Researcher: The target is a DUF4352 domain-containing protein from Listeria: MSPEGFKVSNVAPILGGNVTNIYVNSDASFVKIFRNLTITINQVKAEKLTAPTKKAPASDPQSYLNGKNGYVVTLDVSIQNRSNKDVIYKANEISLMNASKSVGGSLDNFVPDAYKLVGSKKDPFVFAPHKTARGLVTFTMDEATYDSIKNNTKIGVLNPDDFDNTLKDKDDDIVVPYNIH

The starting binder is a nanobody, numbered sequentially along its chain: QVQLVESGGGLVQPGGSLRLSCAASGSGFILIKSGWYRQAPGKQRELVAHIRWTGSTKYADSVKGRFTISRDNAKNTVYLQMNSLKPEDTAVYYCNEEHVDDSFTSPEDYKPIYSWGQGTQVTVSS

The predicted pose of the binder on its target:
């Protein structure tokens, strides 16, 4: 995922219209080291969609922006399992939020197959011992939602222990300021 | 400030069900997690269940499969559905929420705020 490749729109092929990168940061700006897992955000972009000319099928979640202006924020994420055991991590639960809105991620919307964030062939949420995987997490927003968070965005990153439904909590969740424009 | 109001407690026979509610009020805060704790006479308060802002849940081993925590974000209300109740579930149930003030702009200014409800009694007795 070169900086040049990351700037190529995956929204335009699906929805058409005018798609503009209104924000790109190609520097690694976020690294969180949990007990067993390292999560890195390598790059971030925000794309503005106006006047879409194509429609995704109604059953496809990408249809949320059919016929309307909106935004897609994309994170380039690396997940490294540093332990000797399988670790579960649901990267689609990374969130962009403030007191007014919370937007969850997608591992599929506007994500080409080559850039899917996949922990293992058996289960994309399971990361084998010492596995490092890299891929995209996207956040689709209408104009009202993007406007409500863009100037005061926090990124929420759950600790890995939340995904194995037990009360063995050694790490804290992360909620910190994070620029998307 | 966030304030929490609990309801739904009461007396129920073994095998019965109750649904606890905890309504939150306040603005300018990001919800991090909501949870239910319980305290029986002569025992320490224990975590029963919690739910994170994403909907991810955790349960104490003693309640797994019988209790379900859920949240209605539109109503700012967290629920604990308690099924197959046992006499051992008798306790005062407290809701708890962790929030952070939305105004901070640097990671080092992160300060969680913890709020507790007043408690609601659940009694499981024949």
């Amino acid at each position: 995922m070169s900086p040049e490749g990351f700037k190529v729109s995956n929204v335009a092929p699906i929805l058409g219209g005018n798609v503009t990168n209104i924000y790109v940061n190609s520097d690694a700006s976020f690294v969180k080291i949990f007990r067993n897992l390292t999560i890195t955000i390598n790059q971030v972009k925000a794309e503005k969609l106006t006047a879409p000319t194509k429609k995704a099928p109604a059953s496809d979640p990408q249809s949320y922006l059919n016929g309307k202006n909106g935004y897609v924020v994309t994170l380039d994420v690396s997940i490294q399992n540093r332990s000797n055991k399988d670790v579960i991590y649901k990267a689609n639960e990374i969130s962009l939020m403030n007191a007014s809105k919370s937007v969850g991620g997608s591992l599929d919307n506007f994500v080409p197959d080559a850039y899917k964030l996949v922990g293992s062939k058996k289960d994309p949420f399971v990361f084998a011992p010492h596995k490092t995987a890299r891929g995209l997490v996207t956040f689709t927003m209408d104009e009202a939602t993007y406007d409500s968070i863009k100037n005061n965005t926090k990124i929420g990153v759950l600790n890995p222990d939340d995904f194995d439904n037990t009360l063995k909590d050694k790490d804290d969740d992360i909620v910190v300021p994070y620029n998307i424009h | 400030q966030v304030q929490l109001v609990e309801s739904g407690g009461g007396l129920v026979q073994p095998g019965g069900s109750l649904r606890l509610s905890c309504a939150a009020s306040g603005s300018g805060f990001i919800l991090i997690k909501s949870g239910w704790y319980r305290q029986a006479p002569g025992k320490q308060r224990e975590l029963v269940a919690h739910i994170r802002w994403t909907g991810s849940t955790k349960y104490a081993d003693s309640v797994k499969g019988r209790f379900t925590i859920s949240r209605d974000n539109a109503k700012n209300t967290v629920y604990l559905q308690m099924n197959s109740l046992k006499p051992e579930d008798t306790a005062v149930y407290y809701c708890n929420e962790e929030h952070v003030d939305d105004s901070f702009t640097s990671p080092e200014d992160y300060k969680p705020i913890y709020s507790w409800g007043q408690g609601t009694q659940v009694t499981v007795s024949s």

Modeller: All structures and outcomes here are computed predictions, judged at the binding interface, rather than measurements.

Researcher: What happens to affinity when Asp102→Tyr/Phe104→Ile is introduced into the binder's CDR3 loop?

Modeller: Predicted affinity falls, so the starting design remains the parent sequence. Tyr102 keeps the backbone hydrogen bonds to target Asn152 and Lys154, but loses aspartate's salt bridge to Lys154 and its side-chain hydrogen bonds to target Ala99 and Asn152. Ile104 also gives up contact with target Val176. Either loss could matter.

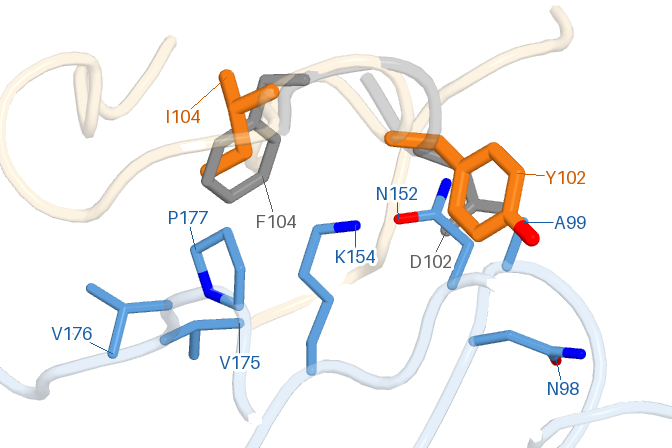
Asp102→Tyr/Phe104→Ile near target Asn152, Lys154 and Pro177, with old side chains gray, new ones orange and target residues blue. Each close-up shows one of several predicted models, with close polar atoms joined by dashes; some don't hold up in repeat predictions, and the text doesn't count them.

Researcher: What would you expect Tyr59→Lys/Phe104→Thr to do to binding strength?

Modeller: Probably strengthen it, and this becomes the parent sequence. The contacts don't explain the gain. In CDR2, Tyr59 only grazes the target and Lys59 makes no lasting contact, while Thr104 loses phenylalanine's packing and its backbone hydrogen bond to target Lys154.

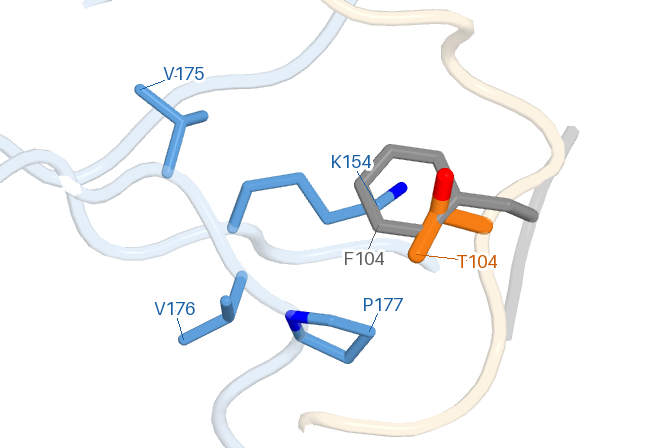
Phe104→Thr beside target Lys154, Val176 and Pro177.

Researcher: With Glu98→Arg/Thr104→Leu, would the complex be more or less stable?

Modeller: More stable in the model, and both substitutions carry forward. In CDR3, Glu98 sits close to the like charge of target Asp173, whereas Arg98 forms salt bridges with target Asp169 and Asp172. A positive charge plausibly suits this acidic loop. Leu104 may contribute too, restoring the backbone bond to target Lys154 and packing against Pro177.

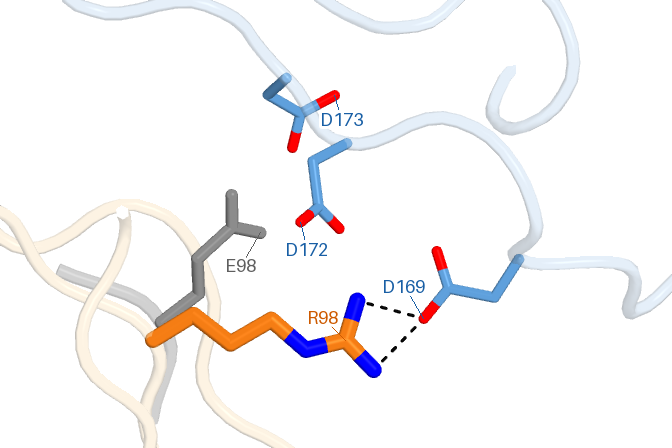
Glu98→Arg near target Asp169, Asp172 and Asp173.

Researcher: How does affinity respond to Arg52→Val/Asp102→Thr?

Modeller: It is predicted to fall, so neither is kept. Val52 in CDR2 still touches target Leu158 but loses arginine's hydrogen bond to the backbone of target Asp162. Thr102 merely rests against target Ala99, without any of aspartate's polar bonds, and the binder's Leu104 loses its backbone bond as well. That suggests a loosened CDR3.

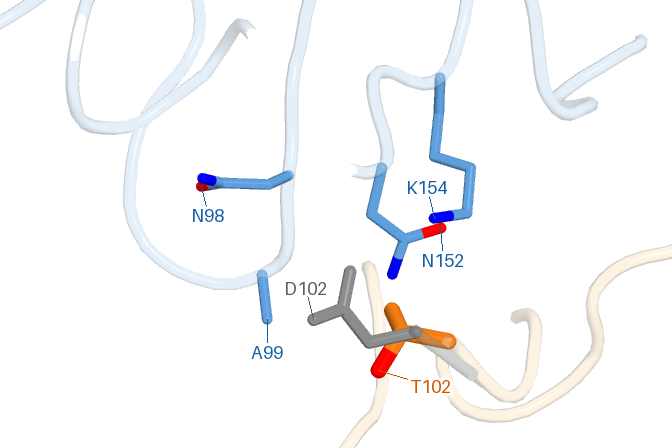
Asp102→Thr beside target Ala99, Asn152 and Lys154.

Researcher: What should Arg98→Tyr/Asp102→Gly/Pro107→Thr do to binding?

Modeller: Probably weaken it, leaving the parent sequence unchanged. Tyr98 lies against target Asp172 but cannot form arginine's salt bridges. Gly102 retains only the backbone bonds, and Thr107 touches target Val176 without proline's additional contact with Pro177. Removing charge pairs at two sites is a plausible cause.

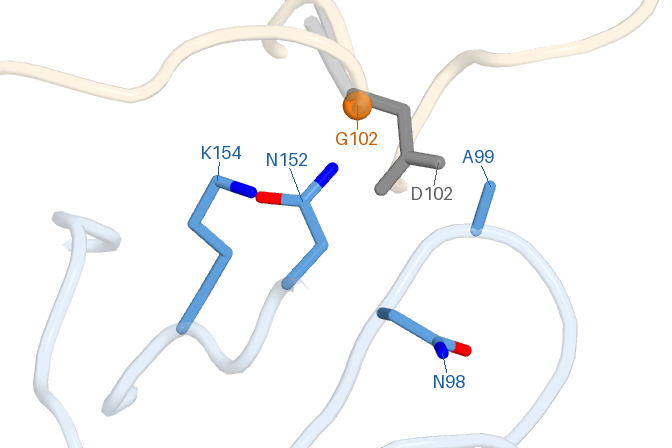
Asp102→Gly near target Ala99, Asn152 and Lys154.

Researcher: Is the complex more or less stable with Lys58→Asp/Tyr110→His?

Modeller: Less stable, by prediction, so both are dropped. Lys58 in CDR2 bonds to the backbone of target Asp161, Asp164 and Thr166 and pairs with Asp164's charge. Asp58 only touches target Asn165 and brings negative charge to an acidic surface. In CDR3, His110 still packs along the target's strand around Val175, but loses tyrosine's contact with Ile174 and its hydrogen bond to the Asp173 backbone.

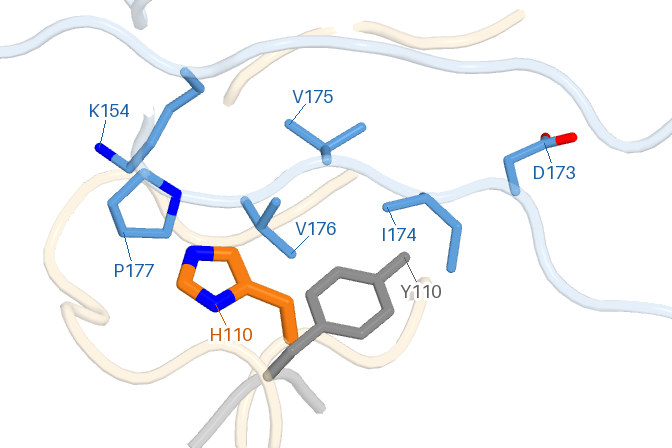
Tyr110→His beside target Asp173, Ile174, Val175 and Val176.

Researcher: Where does affinity go with Thr54→Gln/Arg98→Leu/Leu104→Val?

Modeller: Computed affinity drops, and the parent sequence stays. Gln54 in CDR2 preserves threonine's hydrogen bond to target Glu93. However, Leu98 forfeits the salt bridges to the acidic loop, and the shorter Val104 no longer packs against target Pro177. A new salt bridge from binder Lys33 to target Asp172 apparently does not compensate.

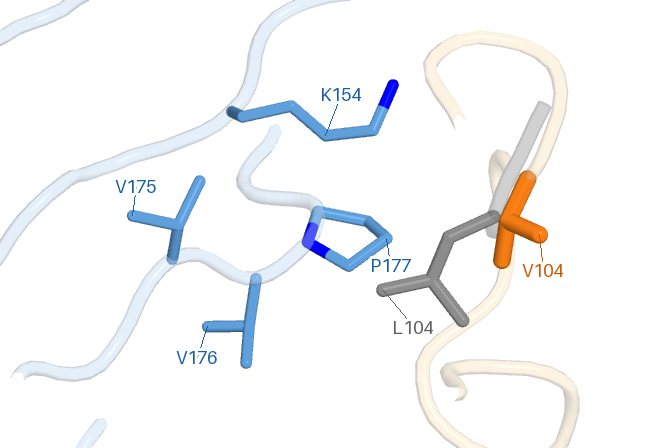
Leu104→Val near target Lys154 and Pro177.

Researcher: What do you expect from Ile32→Val/Ser106→Asn/Tyr114→His?

Modeller: Probably no real change in binding, and they are not adopted. Val32 in CDR1 loses isoleucine's contact with target Asp173 but stays against Val175. Binder positions 106 and 114 hardly meet the target before or after, which may explain the tolerance.

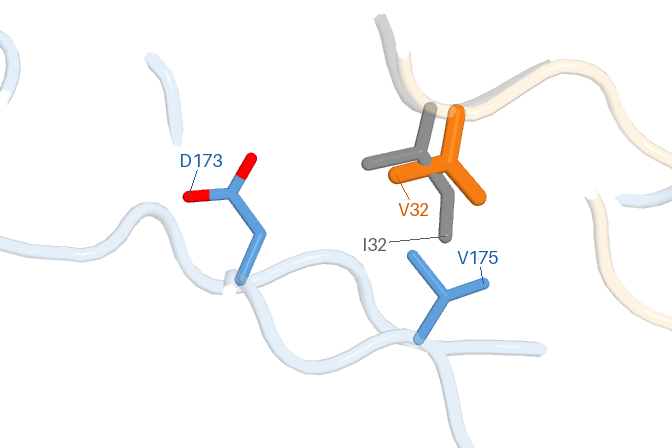
Ile32→Val beside target Asp173 and Val175.

Researcher: How stable would the complex be with Phe29→Leu/Thr54→Ser/Tyr114→Ile?

Modeller: Less stable in the prediction, so the parent sequence stands. The contacts offer no clear reason. Ser54 meets target Glu93 just as threonine does, and binder positions 29 and 114 are marginal to the interface. Elsewhere, binder Leu47 loses contact with target Leu167, but new polar bonds also appear.

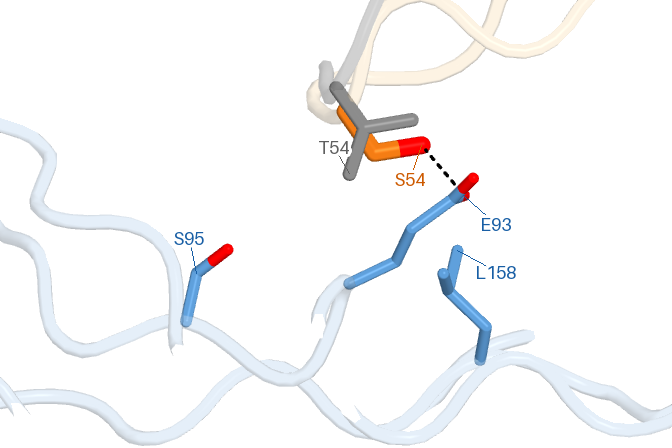
Thr54→Ser near target Glu93, Ser95 and Leu158.

Researcher: What happens to affinity with Lys59→Tyr/Leu104→Met?

Modeller: Predicted affinity holds about steady, and the parent sequence is retained. Either residue at binder position 59 only brushes target Leu167. Met104 lacks the backbone bond to target Lys154 but packs against both Lys154 and Pro177, so a flexible hydrophobic chain seems acceptable here.

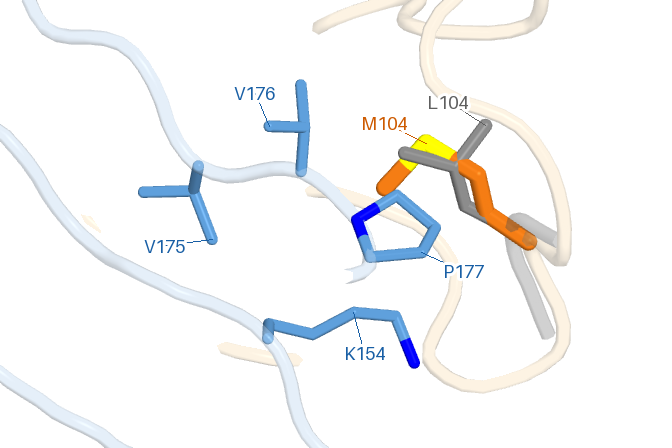
Leu104→Met beside target Lys154 and Pro177.

Researcher: What would Ile32→Leu/Asp102→Glu do to the strength of binding?

Modeller: Probably weaken it greatly, and both are discarded. Glu102 keeps the negative charge and the side-chain hydrogen bonds to target Ala99 and Asn152, yet loses the Lys154 salt bridge and both backbone bonds. Binder Leu104 loses its backbone bond too. The extra methylene may push the loop out of position, though Leu32, which loses contact with target Asp173, could share the cost.

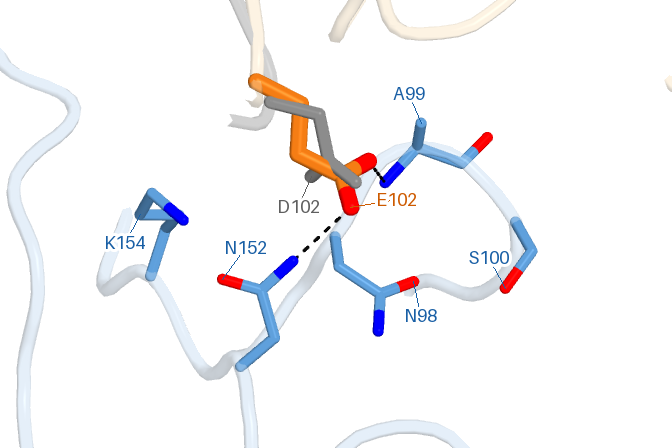
Asp102→Glu near target Ala99, Asn152 and Lys154.

Researcher: Would Thr54→Leu/Leu104→Tyr make the complex more or less stable?

Modeller: Less stable as modelled, so neither carries forward. Leu54 touches target Glu93 but has no hydroxyl to bond with it. Tyr104 still meets target Pro177 but lacks the backbone bond to Lys154. Since the design with Met104 tolerates losing that bond, the missing hydroxyl or tyrosine's bulk may matter more.

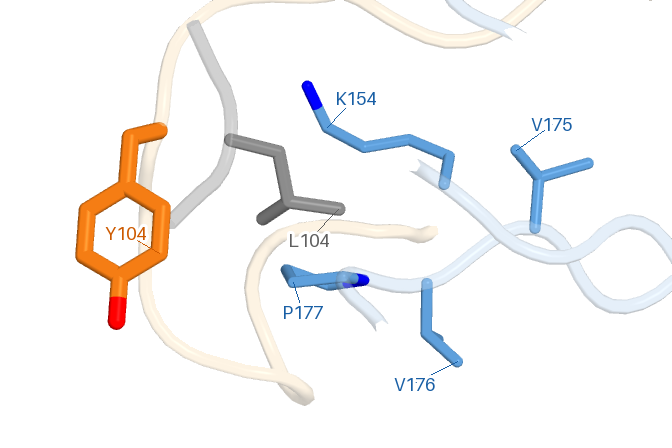
Leu104→Tyr beside target Lys154, Val176 and Pro177.

Researcher: How does affinity change with Trp53→Leu/Leu104→Pro?

Modeller: Predicted affinity falls sharply, and the parent sequence stays. The binder cannot be placed reliably, so there are no new contacts to read. In the parent sequence, Trp53 of CDR2 hydrogen-bonds to target Ser95 and covers a broad patch including Met97, Gly156, Leu158 and Val175. Leucine is smaller and cannot make that bond. Proline lacks a backbone NH and may distort CDR3, so either substitution could be responsible.

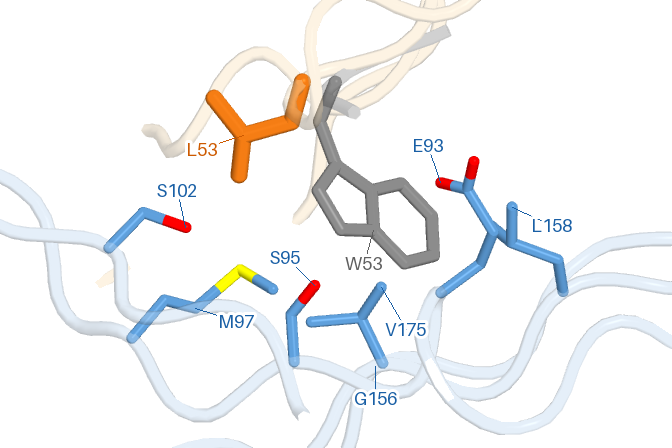
Trp53→Leu near target Ser95, Met97, Gly156, Leu158 and Val175.

Researcher: What would you expect of binding with Leu104→Thr/Tyr114→Lys?

Modeller: Probably weaker, so these are set aside. Thr104 keeps leucine's contacts with target Lys154 and Pro177, and Lys114, like tyrosine, only skims target Asp172. Binder Trp53 and Lys58 lose a little packing, but the contacts leave the decline largely unexplained.

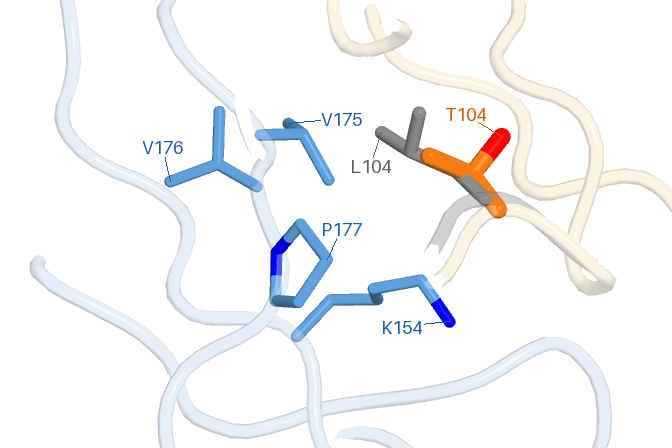
Leu104→Thr beside target Lys154 and Pro177.

Researcher: Is the complex more or less stable with Val100→Leu/Asp102→Ser/Thr105→Ile in CDR3?

Modeller: Much less stable by prediction, and none is kept. Leu100 adds contact with target Lys154 while staying on Val175, and binder position 105 remains peripheral. Ser102 holds the backbone bonds but loses the salt bridge and side-chain hydrogen bonds. That is a likely contributor, although binder Ile30, Ile32 and Trp53 also lose some packing.

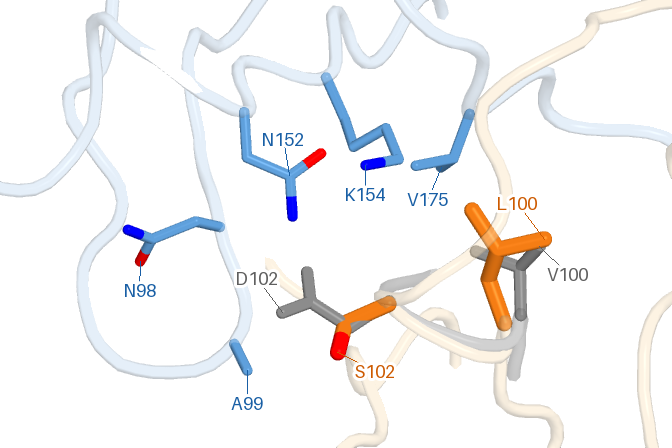
Asp102→Ser and Val100→Leu near target Ala99, Asn152, Lys154 and Val175.

Researcher: What happens to affinity with Arg52→Val/Ser56→Asp/Tyr110→Phe?

Modeller: Predicted affinity rises, and this becomes the parent sequence. Asp56 in CDR2 trades serine's hydrogen bond to target Glu93 for a salt bridge with target Lys90, despite Glu93's like charge nearby. Val52 stays on target Leu158 but leaves Asp162. Phe110 loses the bond to target Asp173 while still packing from Ile174 to Val176. Framework residues Tyr37 and Leu47 also gain contact with target Asp169. No single substitution can take the credit, but Val52 appearing here suggests that Thr102 was the costly part of their earlier pairing.

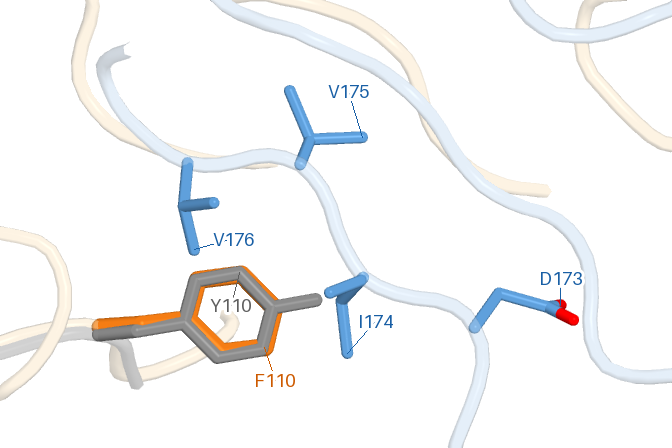
Tyr110→Phe beside target Asp173, Ile174, Val175 and Val176.

Researcher: Which design is best overall?

Modeller: That last one, which has a confidently modelled interface and is predicted to bind far better than the start. It carries Arg52→Val/Ser56→Asp/Tyr59→Lys/Glu98→Arg/Phe104→Leu/Tyr110→Phe: QVQLVESGGGLVQPGGSLRLSCAASGSGFILIKSGWYRQAPGKQRELVAHIVWTGDTKKADSVKGRFTISRDNAKNTVYLQMNSLKPEDTAVYYCNERHVDDSLTSPEDFKPIYSWGQGTQVTVSS

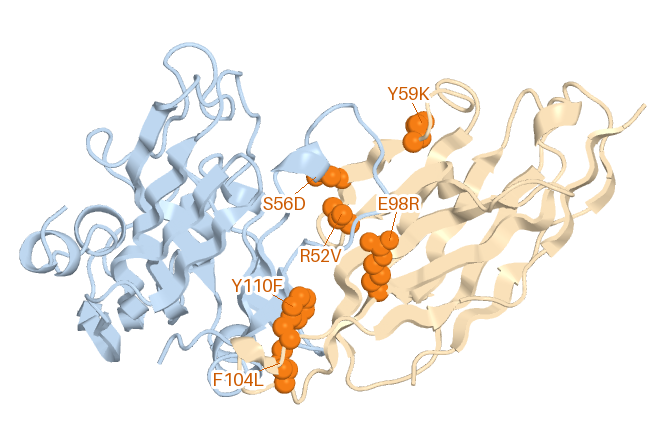
The final complex, with the target pale blue, the binder pale orange and side chains that differ from the start as orange spheres.

Researcher: What does this target want from a binder?

Modeller: The predictions favor hydrophobic cover on its strands, with well-placed charges around them. On the binder, that means a large aromatic at 53 over target Met97 and Leu158, Phe or Tyr at 110 along Ile174 to Val176, and Leu or Met at 104 against Pro177. They favor binder Lys58 and Arg98 facing the acidic stretch from target Asp161 to Asp173, Thr54 bonding to target Glu93, and possibly Asp56 pairing with target Lys90.

Most consistently, they favor binder Asp102 beside target Asn152 and Lys154, since every design replacing it fares worse, even with glutamate. They argue against acidic or uncharged replacements at binder positions 58 and 98, and against combining a smaller residue at 53 with proline at 104. Because substitutions always come in groups, each single-position preference remains an inference.